Researcher: The target is a bacterial cyclase, possibly one domain of the full protein: MGRGRRQRTVAAIIRAAPKKKWSPPVAGAEQSIYVGVRPETLFSVITDYESYPQFLSDMEDAKVVSRDGSVVEVEFTLNLIKRVRYTLRLTEEAPNKVSWSLVEGMFKRNDGSWRLVEQPDGRTKATYRIELAVGVFLPGAIVHRLVGQTLPATLEAFRDRAEAQAIEKGPGFVDEAGSEDSP
The binder is a 69-residue minibinder, and the starting design is: QKINWATLAMPFSPLYAAYAAAGDDGDDGDDDDDELDVNNPKNAGEMRKFMKKLMKRMMKEIKEEEAAQ

Backbone model:
Amino acid sequence: MGRGRRQRTVAAIIRAAPKKKWSPPVAGAEQSIYVGVRPETLFSVITDYESYPQFLSDMEDAKVVSRDGSVVEVEFTLNLIKRVRYTLRLTEEAPNKVSWSLVEGMFKRNDGSWRLVEQPDGRTKATYRIELAVGVFLPGAIVHRLVGQTLPATLEAFRDRAEAQAIEKGPGFVDEAGSEDSP
Amino acid sequence: QKINWATLAMPFSPLYAAYAAAGDDGDDGDDDDDELDVNNPKNAGEMRKFMKKLMKRMMKEIKEEEAAQ
């Protein structure tokens, strides 16, 4: 059965709290995509942090700096105008959920998650959610660009990576005679 | 020289969190500006400068796209 129409659920929740001097605005976005792989396959792509530079533009490096069971700290290096480095602490709930926050310090809240749910047709519905406590006003044009274009493009990069790896893992079929579950 | 906006979604929160956390101490001693560490408090002033520069370029690119009509 062919893949049905791509269902894209975009829920950009930009809640402008009443202006109080010490209450920063909260910005957030949530988007779902359908990926033509099983949840385990997409989960392995999402949690293969050190491979991010291979498919995320301007991601220069990603290093796992500690792991304690399901809790991982990963240091990312971006190559934008200059190199920018940051560390996330991620909790992996295989194969259905990854959630994260910034490592503590001087930062405001930066929380996010992926949720992966198997569909009846064998695809995965992947829901990406990100919430920010933003301590400064962001121009609306920038917010609209990030939510309307940048986030969708990033999610497509993860989908493309996962689907490409599923094709490359086809050689696993070749090595395991009769393991293919085709009609 | 356009900014690749696609990668900003993943770093979305670190950049804005760093900008929001940056003090206004006005430290300009940053002659070796090859790296910024968002988790290092000693870089707060440099991160604020970087974020202001980045946001200025983002707005410039948006305005140039609008003016190309």
Where does it sit?

Modeller: In the model, two binder helices and a short strand cover one face of the target. The binder's strand, around L36, pairs with the target's R83 and R85. Its first helix and the loop before it face the target's S57, D58 and the 132–139 loop, and its second helix runs past I81 to the target helix containing I142 and R145. Structures and effects on binding alike are a prediction model's plausible estimates; none has been measured.

Researcher: Step 1 combines two mutations, E to D at position 35 and A to V at position 44. What happens?

Modeller: The pair is predicted to impair binding, so the starting design remains the parent. There, binder E35 forms salt bridges with the target's R83 and R85, while A44 packs against M106. The variant gets no reliable placement. Aspartate keeps the charge but is shorter, which may weaken its reach to the arginines; the two effects can't be separated.

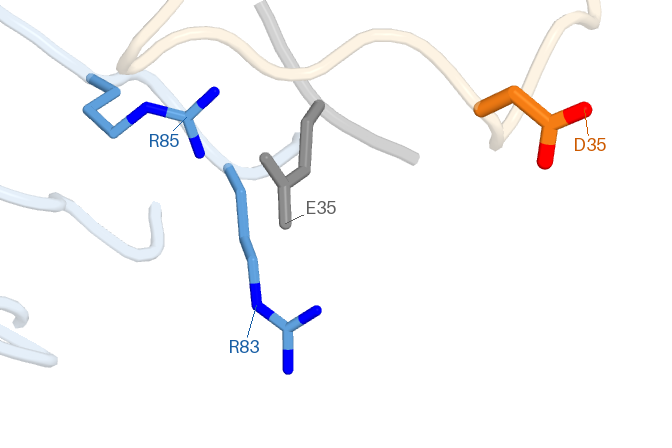
E to D at position 35 near the target's R83 and R85, with the old side chain gray, the new one orange and the target's residues blue. Each close-up shows one of several predicted models, with close polar atoms joined by dashes; a bond that most other predictions lack is treated as absent in the text.

Researcher: Step 2 takes Y to F at position 16, N to A at position 40 and F to K at position 50.

Modeller: The calculation strongly disfavors this set, and the parent stays. Y16 lies against the target's L132, L138 and L146; N40 has only a slight contact with M106; F50 covers L80, I81, K82 and V84. None of the three has a dependable modelled position afterwards. A likely contributor is K50, which brings a positive charge close to the target's K82.

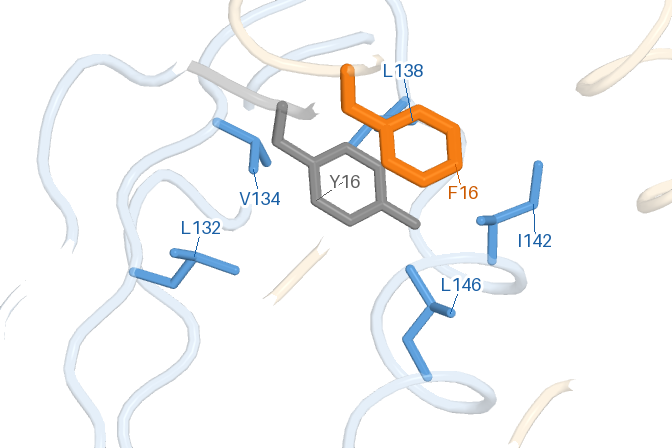
Y to F at position 16, with the target's L132, V134, L138, I142 and L146.

Researcher: Step 3 stays nonpolar: S to A at position 13, A to L at position 21 and I to L at position 62.

Modeller: It scores far below the parent, which is kept. In the parent, S13 lightly meets the target's N110, A21 rests on F107, and I62 packs against A141 and I142. The variant's pose is too uncertain to read. Leucine at 21 is much bulkier than alanine and may crowd F107, but the contacts don't settle which mutation matters.

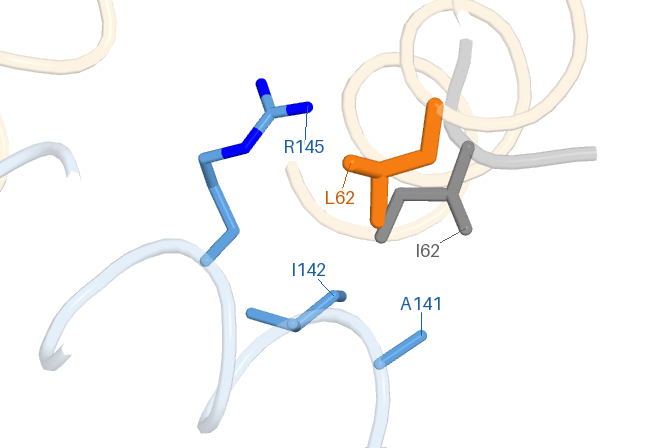
I to L at position 62, beside the target's A141, I142 and R145.

Researcher: Step 4 has M to Q at position 10, E to D at position 35 again, and K to Q at position 53.

Modeller: This is predicted to be highly deleterious, and the parent is unchanged. M10 packs on the target's M59, E35 holds its two arginines, and K53 only grazes I81. The new pose isn't trustworthy. Polar glutamine is probably a poorer partner for M59 than methionine, though the shorter acid at 35 may contribute too.

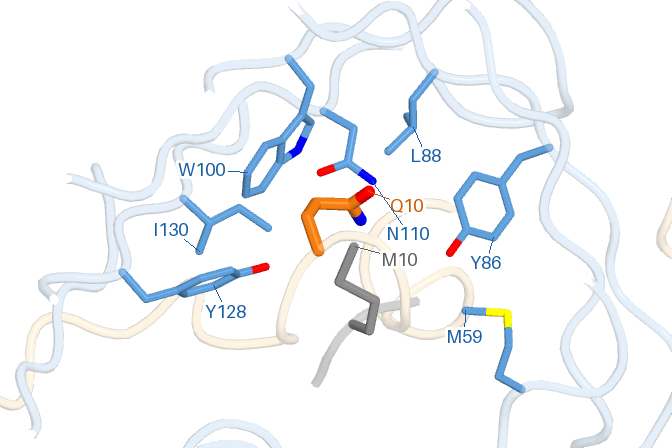
M to Q at position 10, with nearby target residues including M59, Y86, W100 and Y128.

Researcher: And step 5, with F to Y at position 12 and D to M at position 37?

Modeller: Binding is predicted to be greatly impaired, so the parent holds. F12 has no stable target contact in this parent, whereas D37 forms a salt bridge with the target's R85. Methionine has no charge to offer that arginine, a plausible part of the loss. The variant's own contacts can't be read with confidence.

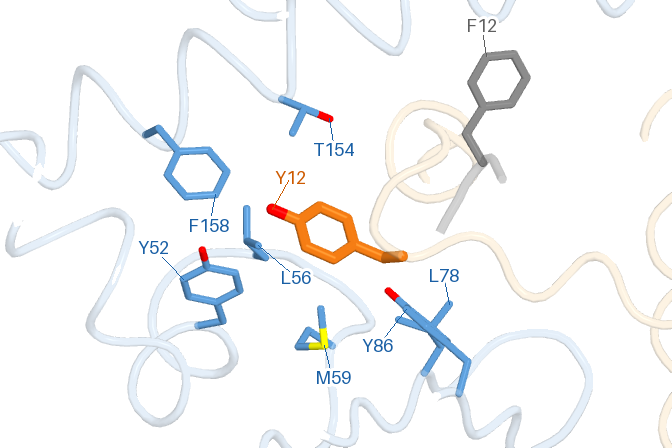
F to Y at position 12, near target residues including Y52, M59, Y86 and F158.

Researcher: Step 6 pairs N to W at position 4 with R to L at position 57.

Modeller: The two are predicted to be neutral together, and the parent is retained. N4's hydrogen bond to the target's S57 and its packing on D58 give way to light contacts between W4 and D58 and L80. L57 still packs on I81, as R57 did. Binder N39 gains hydrogen bonds to the backbone of T87 and V103, which may offset what is lost at position 4.

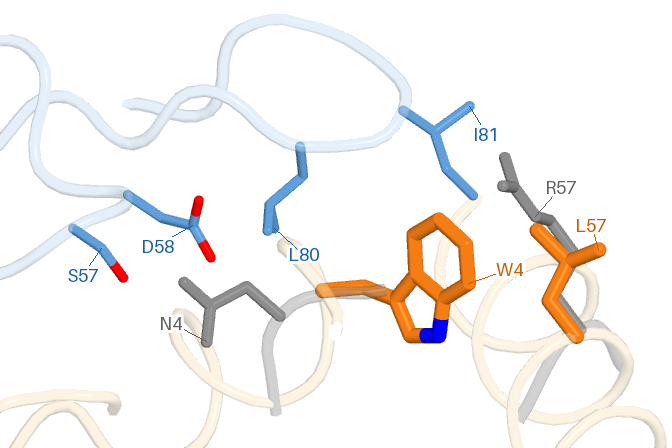
N to W at position 4 and R to L at position 57, with the target's S57, D58, L80 and I81.

Researcher: Step 7 is F to W at position 50 with E to D at position 65.

Modeller: The pair is predicted to improve binding by a wide margin, and this design becomes the parent. W50 packs on the target's L78, I81, K82 and V84 and adds a hydrogen bond to the backbone of L80. D65 keeps the salt bridge to R145. Tryptophan can both pack and hydrogen-bond, which may suit this strand edge, but the whole pose also shifts, so the gain can't be assigned to position 50 alone.

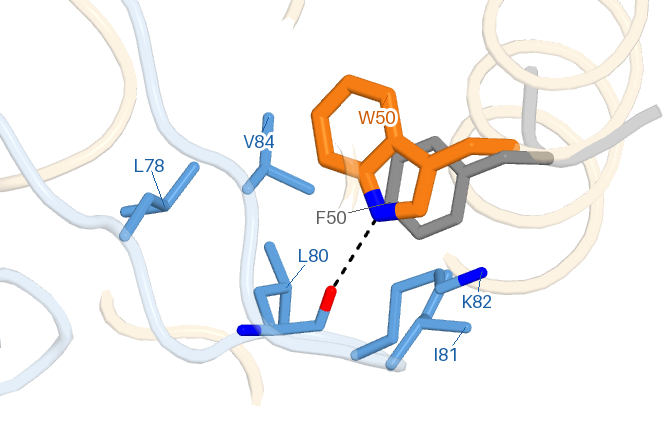
F to W at position 50, with the target's L78, L80, I81, K82 and V84.

Researcher: Step 8 puts Y in place of L at position 8, E in place of Y at position 16 and Y in place of L at position 36.

Modeller: It scores far below the new parent, so nothing carries over. In that parent, Y16 packs on the target's V134, V136 and L138 and hydrogen-bonds to the backbone of V136 and F137. L8 touches L80, and L36 packs on K82 and V84 while its backbone pairs with R83 and R85. The variant has no dependable pose. A charged glutamate among those nonpolar residues is a likely problem.

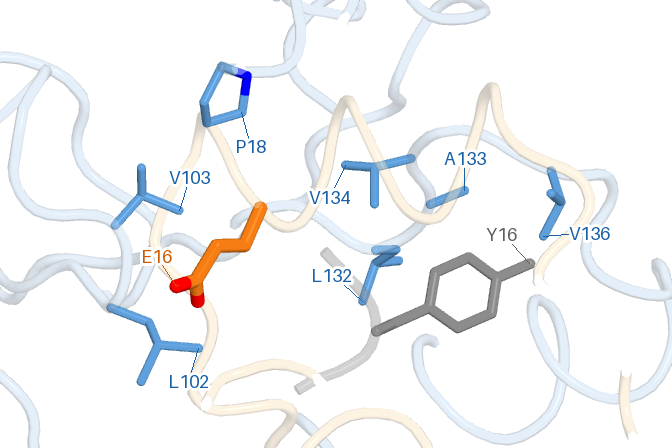
Y to E at position 16, with target residues including L132, A133, V134 and V136.

Researcher: Step 9 changes the loop, W to D at position 5 and A to H at position 6.

Modeller: The calculation disfavors it, and the parent stays. W5 had packed on the target's R145 and T150; D5 instead makes a backbone hydrogen bond to S57. A6 had packed on A153 with a backbone hydrogen bond to T154, and H6 keeps only light contacts. Losing the large aromatic surface at position 5 probably hurts, though H6 may share the blame.

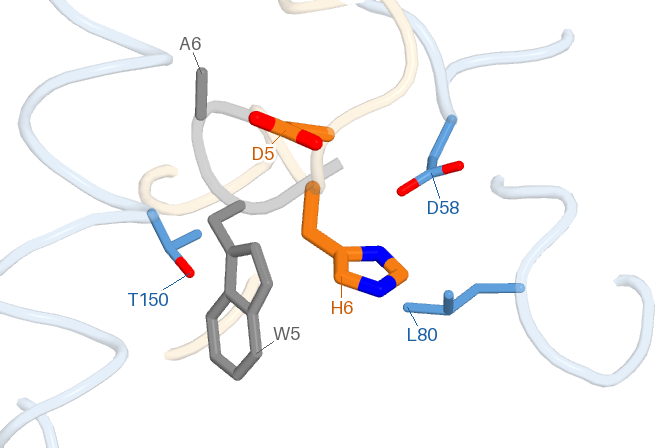
W to D at position 5 and A to H at position 6, with the target's D58, L80 and T150.

Researcher: Step 10 introduces three glutamines, M to Q at position 10, E to Q at position 46 and M to Q at position 58.

Modeller: Together they are predicted to be strongly deleterious, leaving the parent in place. M10 now packs on the target's Y52, F76 and W100, E46 forms a salt bridge with K82, and M58 packs on I142. No clear pose replaces these. Two nonpolar side chains turn polar and one charge disappears, which fits the loss without ranking the three.

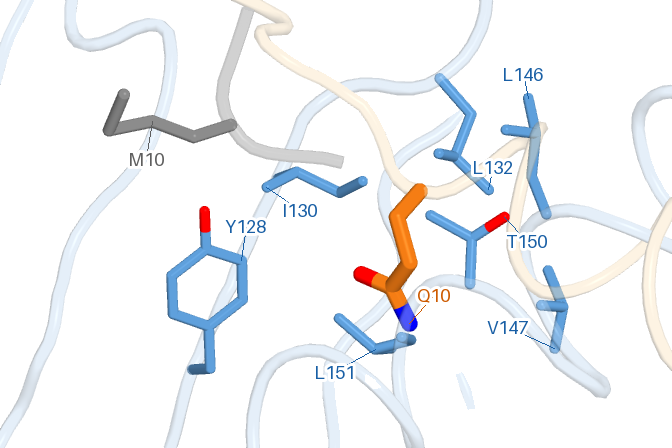
M to Q at position 10, with target residues including Y128, I130, L132 and L146.

Researcher: Step 11 goes larger at one of those positions: M to W at position 10, plus Y to M at position 16 and V to L at position 38.

Modeller: Binding is predicted to be impaired, and the parent remains. W10 does find the target's Y52, W100, Y128 and F158, and L38 keeps its backbone pairing with R85. M16, however, has no lasting target contact, so Y16's packing and its hydrogen bonds to V136 and F137 are gone. Methionine can't replace those side-chain hydrogen bonds, a reasonable partial explanation.

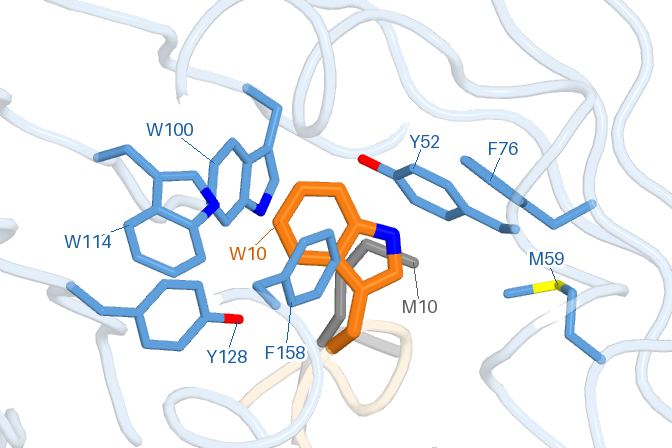
M to W at position 10, with target residues including Y52, F76, W100, Y128 and F158.

Researcher: Step 12 tries M to L at position 10, A to V at position 20 and W to F at position 50.

Modeller: This scores far below the parent, which is kept. M10 sits in its aromatic surroundings, A20 lightly meets the target's V134 and V136, and W50 packs along the strand with its hydrogen bond to L80's backbone. The variant can't be placed confidently. Phenylalanine can't make that side-chain hydrogen bond, which may matter; L10 and V20 remain unexplained.

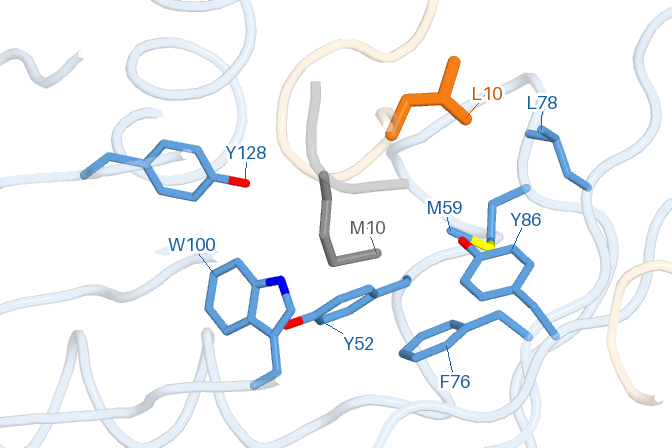
M to L at position 10, with target residues including Y52, F76, W100 and Y128.

Researcher: Step 13 has I to R at position 3, A to Q at position 6 and D to Y at position 25.

Modeller: It is strongly disfavored by the calculation, so the parent stands. I3 loses its packing on the target's L80 when it becomes charged arginine, a plausible cost. Q6 keeps A6's contacts and even adds a hydrogen bond to S57, while position 25 touches nothing steadily before or after. The pose also shifts, and M10 loses W100.

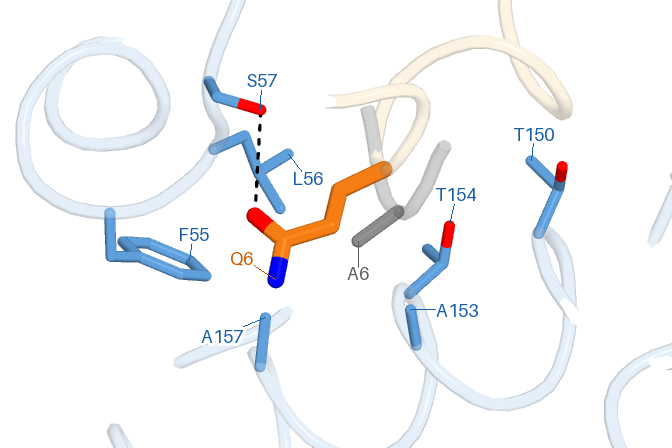
A to Q at position 6, with target residues including S57, T150, A153 and T154.

Researcher: Step 14 looks gentle: L to I at position 15 and D to E at position 34.

Modeller: Even so, a large loss of binding is predicted, and the parent is unchanged. L15 packs on the target's Y86; I15 has no steady contact. E34 stays near R83 but not K82. The binder also shifts, and M10 loses F76 and W100. The altered side-chain shape at 15 may contribute, but the contacts don't fully explain so large a drop.

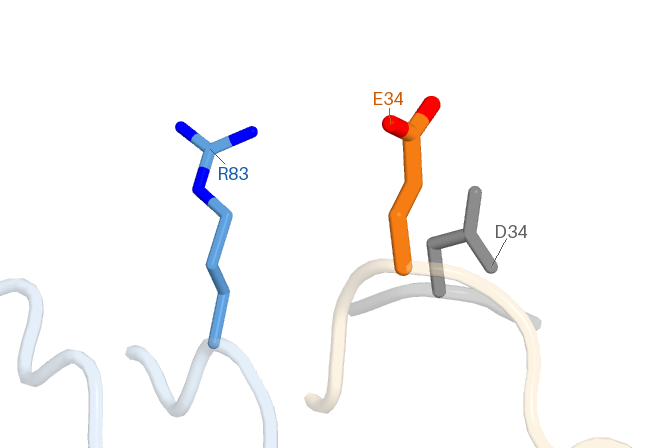
D to E at position 34, beside the target's R83.

Researcher: Step 15 combines A to P at position 6, P to H at position 11 and E to R at position 46.

Modeller: The trio is predicted to be beneficial, and it becomes the parent. H11 hydrogen-bonds to the target's D58 and Y86 and packs on M59, L78 and Y86, where P11 had met only Y86. P6 gives up A6's backbone hydrogen bond to T154, and R46 trades a salt bridge with K82 for a like charge nearby. Histidine, both polar and aromatic, is the likeliest source of the gain, though no step isolates it.

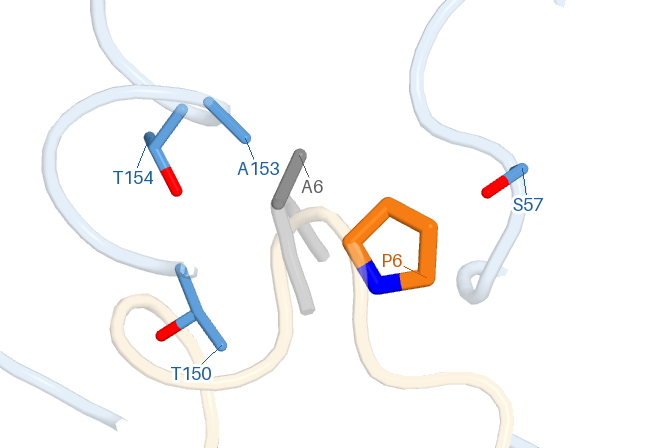
A to P at position 6, with the target's S57, T150, A153 and T154.

Researcher: Step 16 is W to E at position 5, E to Q at position 35 and M to W at position 55.

Modeller: It is predicted to impair binding severely, so the parent holds. W5 packs on the target's R145 and T150, E35 has a salt bridge with R85, and M55 packs on I142. The variant yields no firm pose. Q35 lacks the charge for R85 and E5 lacks tryptophan's aromatic surface, so either could contribute; W55 may simply be too large.

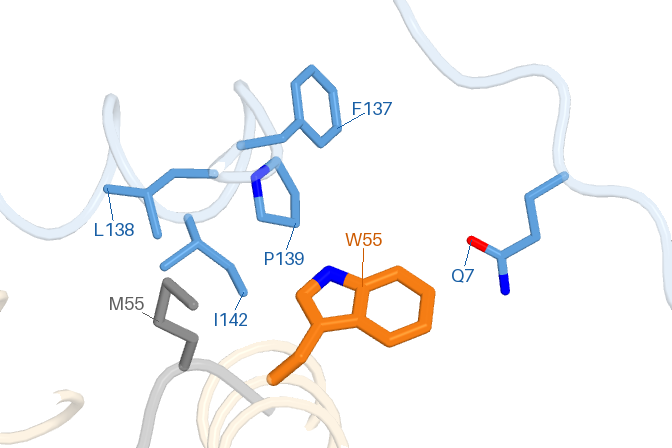
M to W at position 55, with target residues including F137, L138, P139 and I142.

Researcher: Step 17 has F to H at position 12, R to K at position 57 and M to Q at position 58.

Modeller: The set scores far below the parent, which again stays. F12 packs on the target's L138 and L146 in this parent, M58 packs on I142, and R57 only brushes I81. Their replacements can't be placed reliably. H12 and Q58 are more polar than what they replace, a probable mismatch with these nonpolar residues.

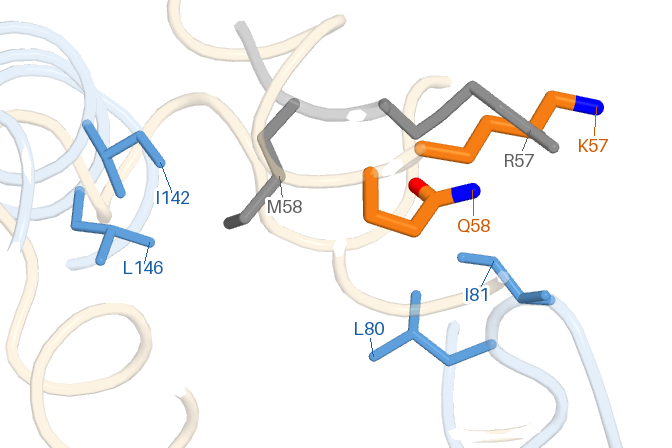
R to K at position 57 and M to Q at position 58, with the target's L80, I81, I142 and L146.

Researcher: Which design does that leave?

Modeller: The step 15 design is the overall best, predicted to bind far better than the start. It carries P6, H11, R46, W50 and D65, and its sequence is: QKINWPTLAMHFSPLYAAYAAAGDDGDDGDDDDDELDVNNPKNAGRMRKWMKKLMKRMMKEIKEDEAAQ

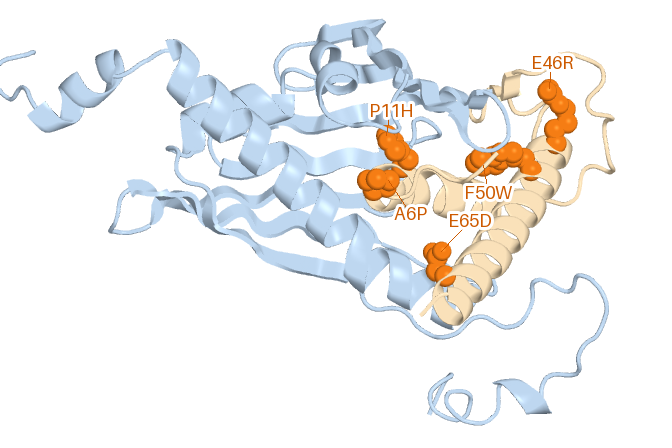
The whole final complex, target pale blue and binder pale orange, with the side chains that differ from the start as orange spheres.

Researcher: So what does this target want from a binder?

Modeller: The predictions favor a tryptophan at position 50, packing along the target's L80–V84 strand and hydrogen-bonding to L80's backbone. They favor acids at 35 and 37 for the target's arginines, with glutamate the safer choice at 35, and an acid at 65 for R145. Position 16 seems to want tyrosine, which packs on V136 and L138 and hydrogen-bonds to the nearby backbone; F, E and M all appear in losing sets. Keep W5 and methionine at 10, and nonpolar side chains at 3, 12, 55 and 58. Histidine at 11 looks promising beside D58 and Y86.

Avoid placing charge or extra polarity against the nonpolar patches, removing the acids that face arginines, or assuming that a small change is harmless, as position 15 warns. Most of these mutations were tried in company, so each lesson about a single position is provisional. R46 in particular sits near K82 with like charge, and its presence in the best design doesn't show that it helps.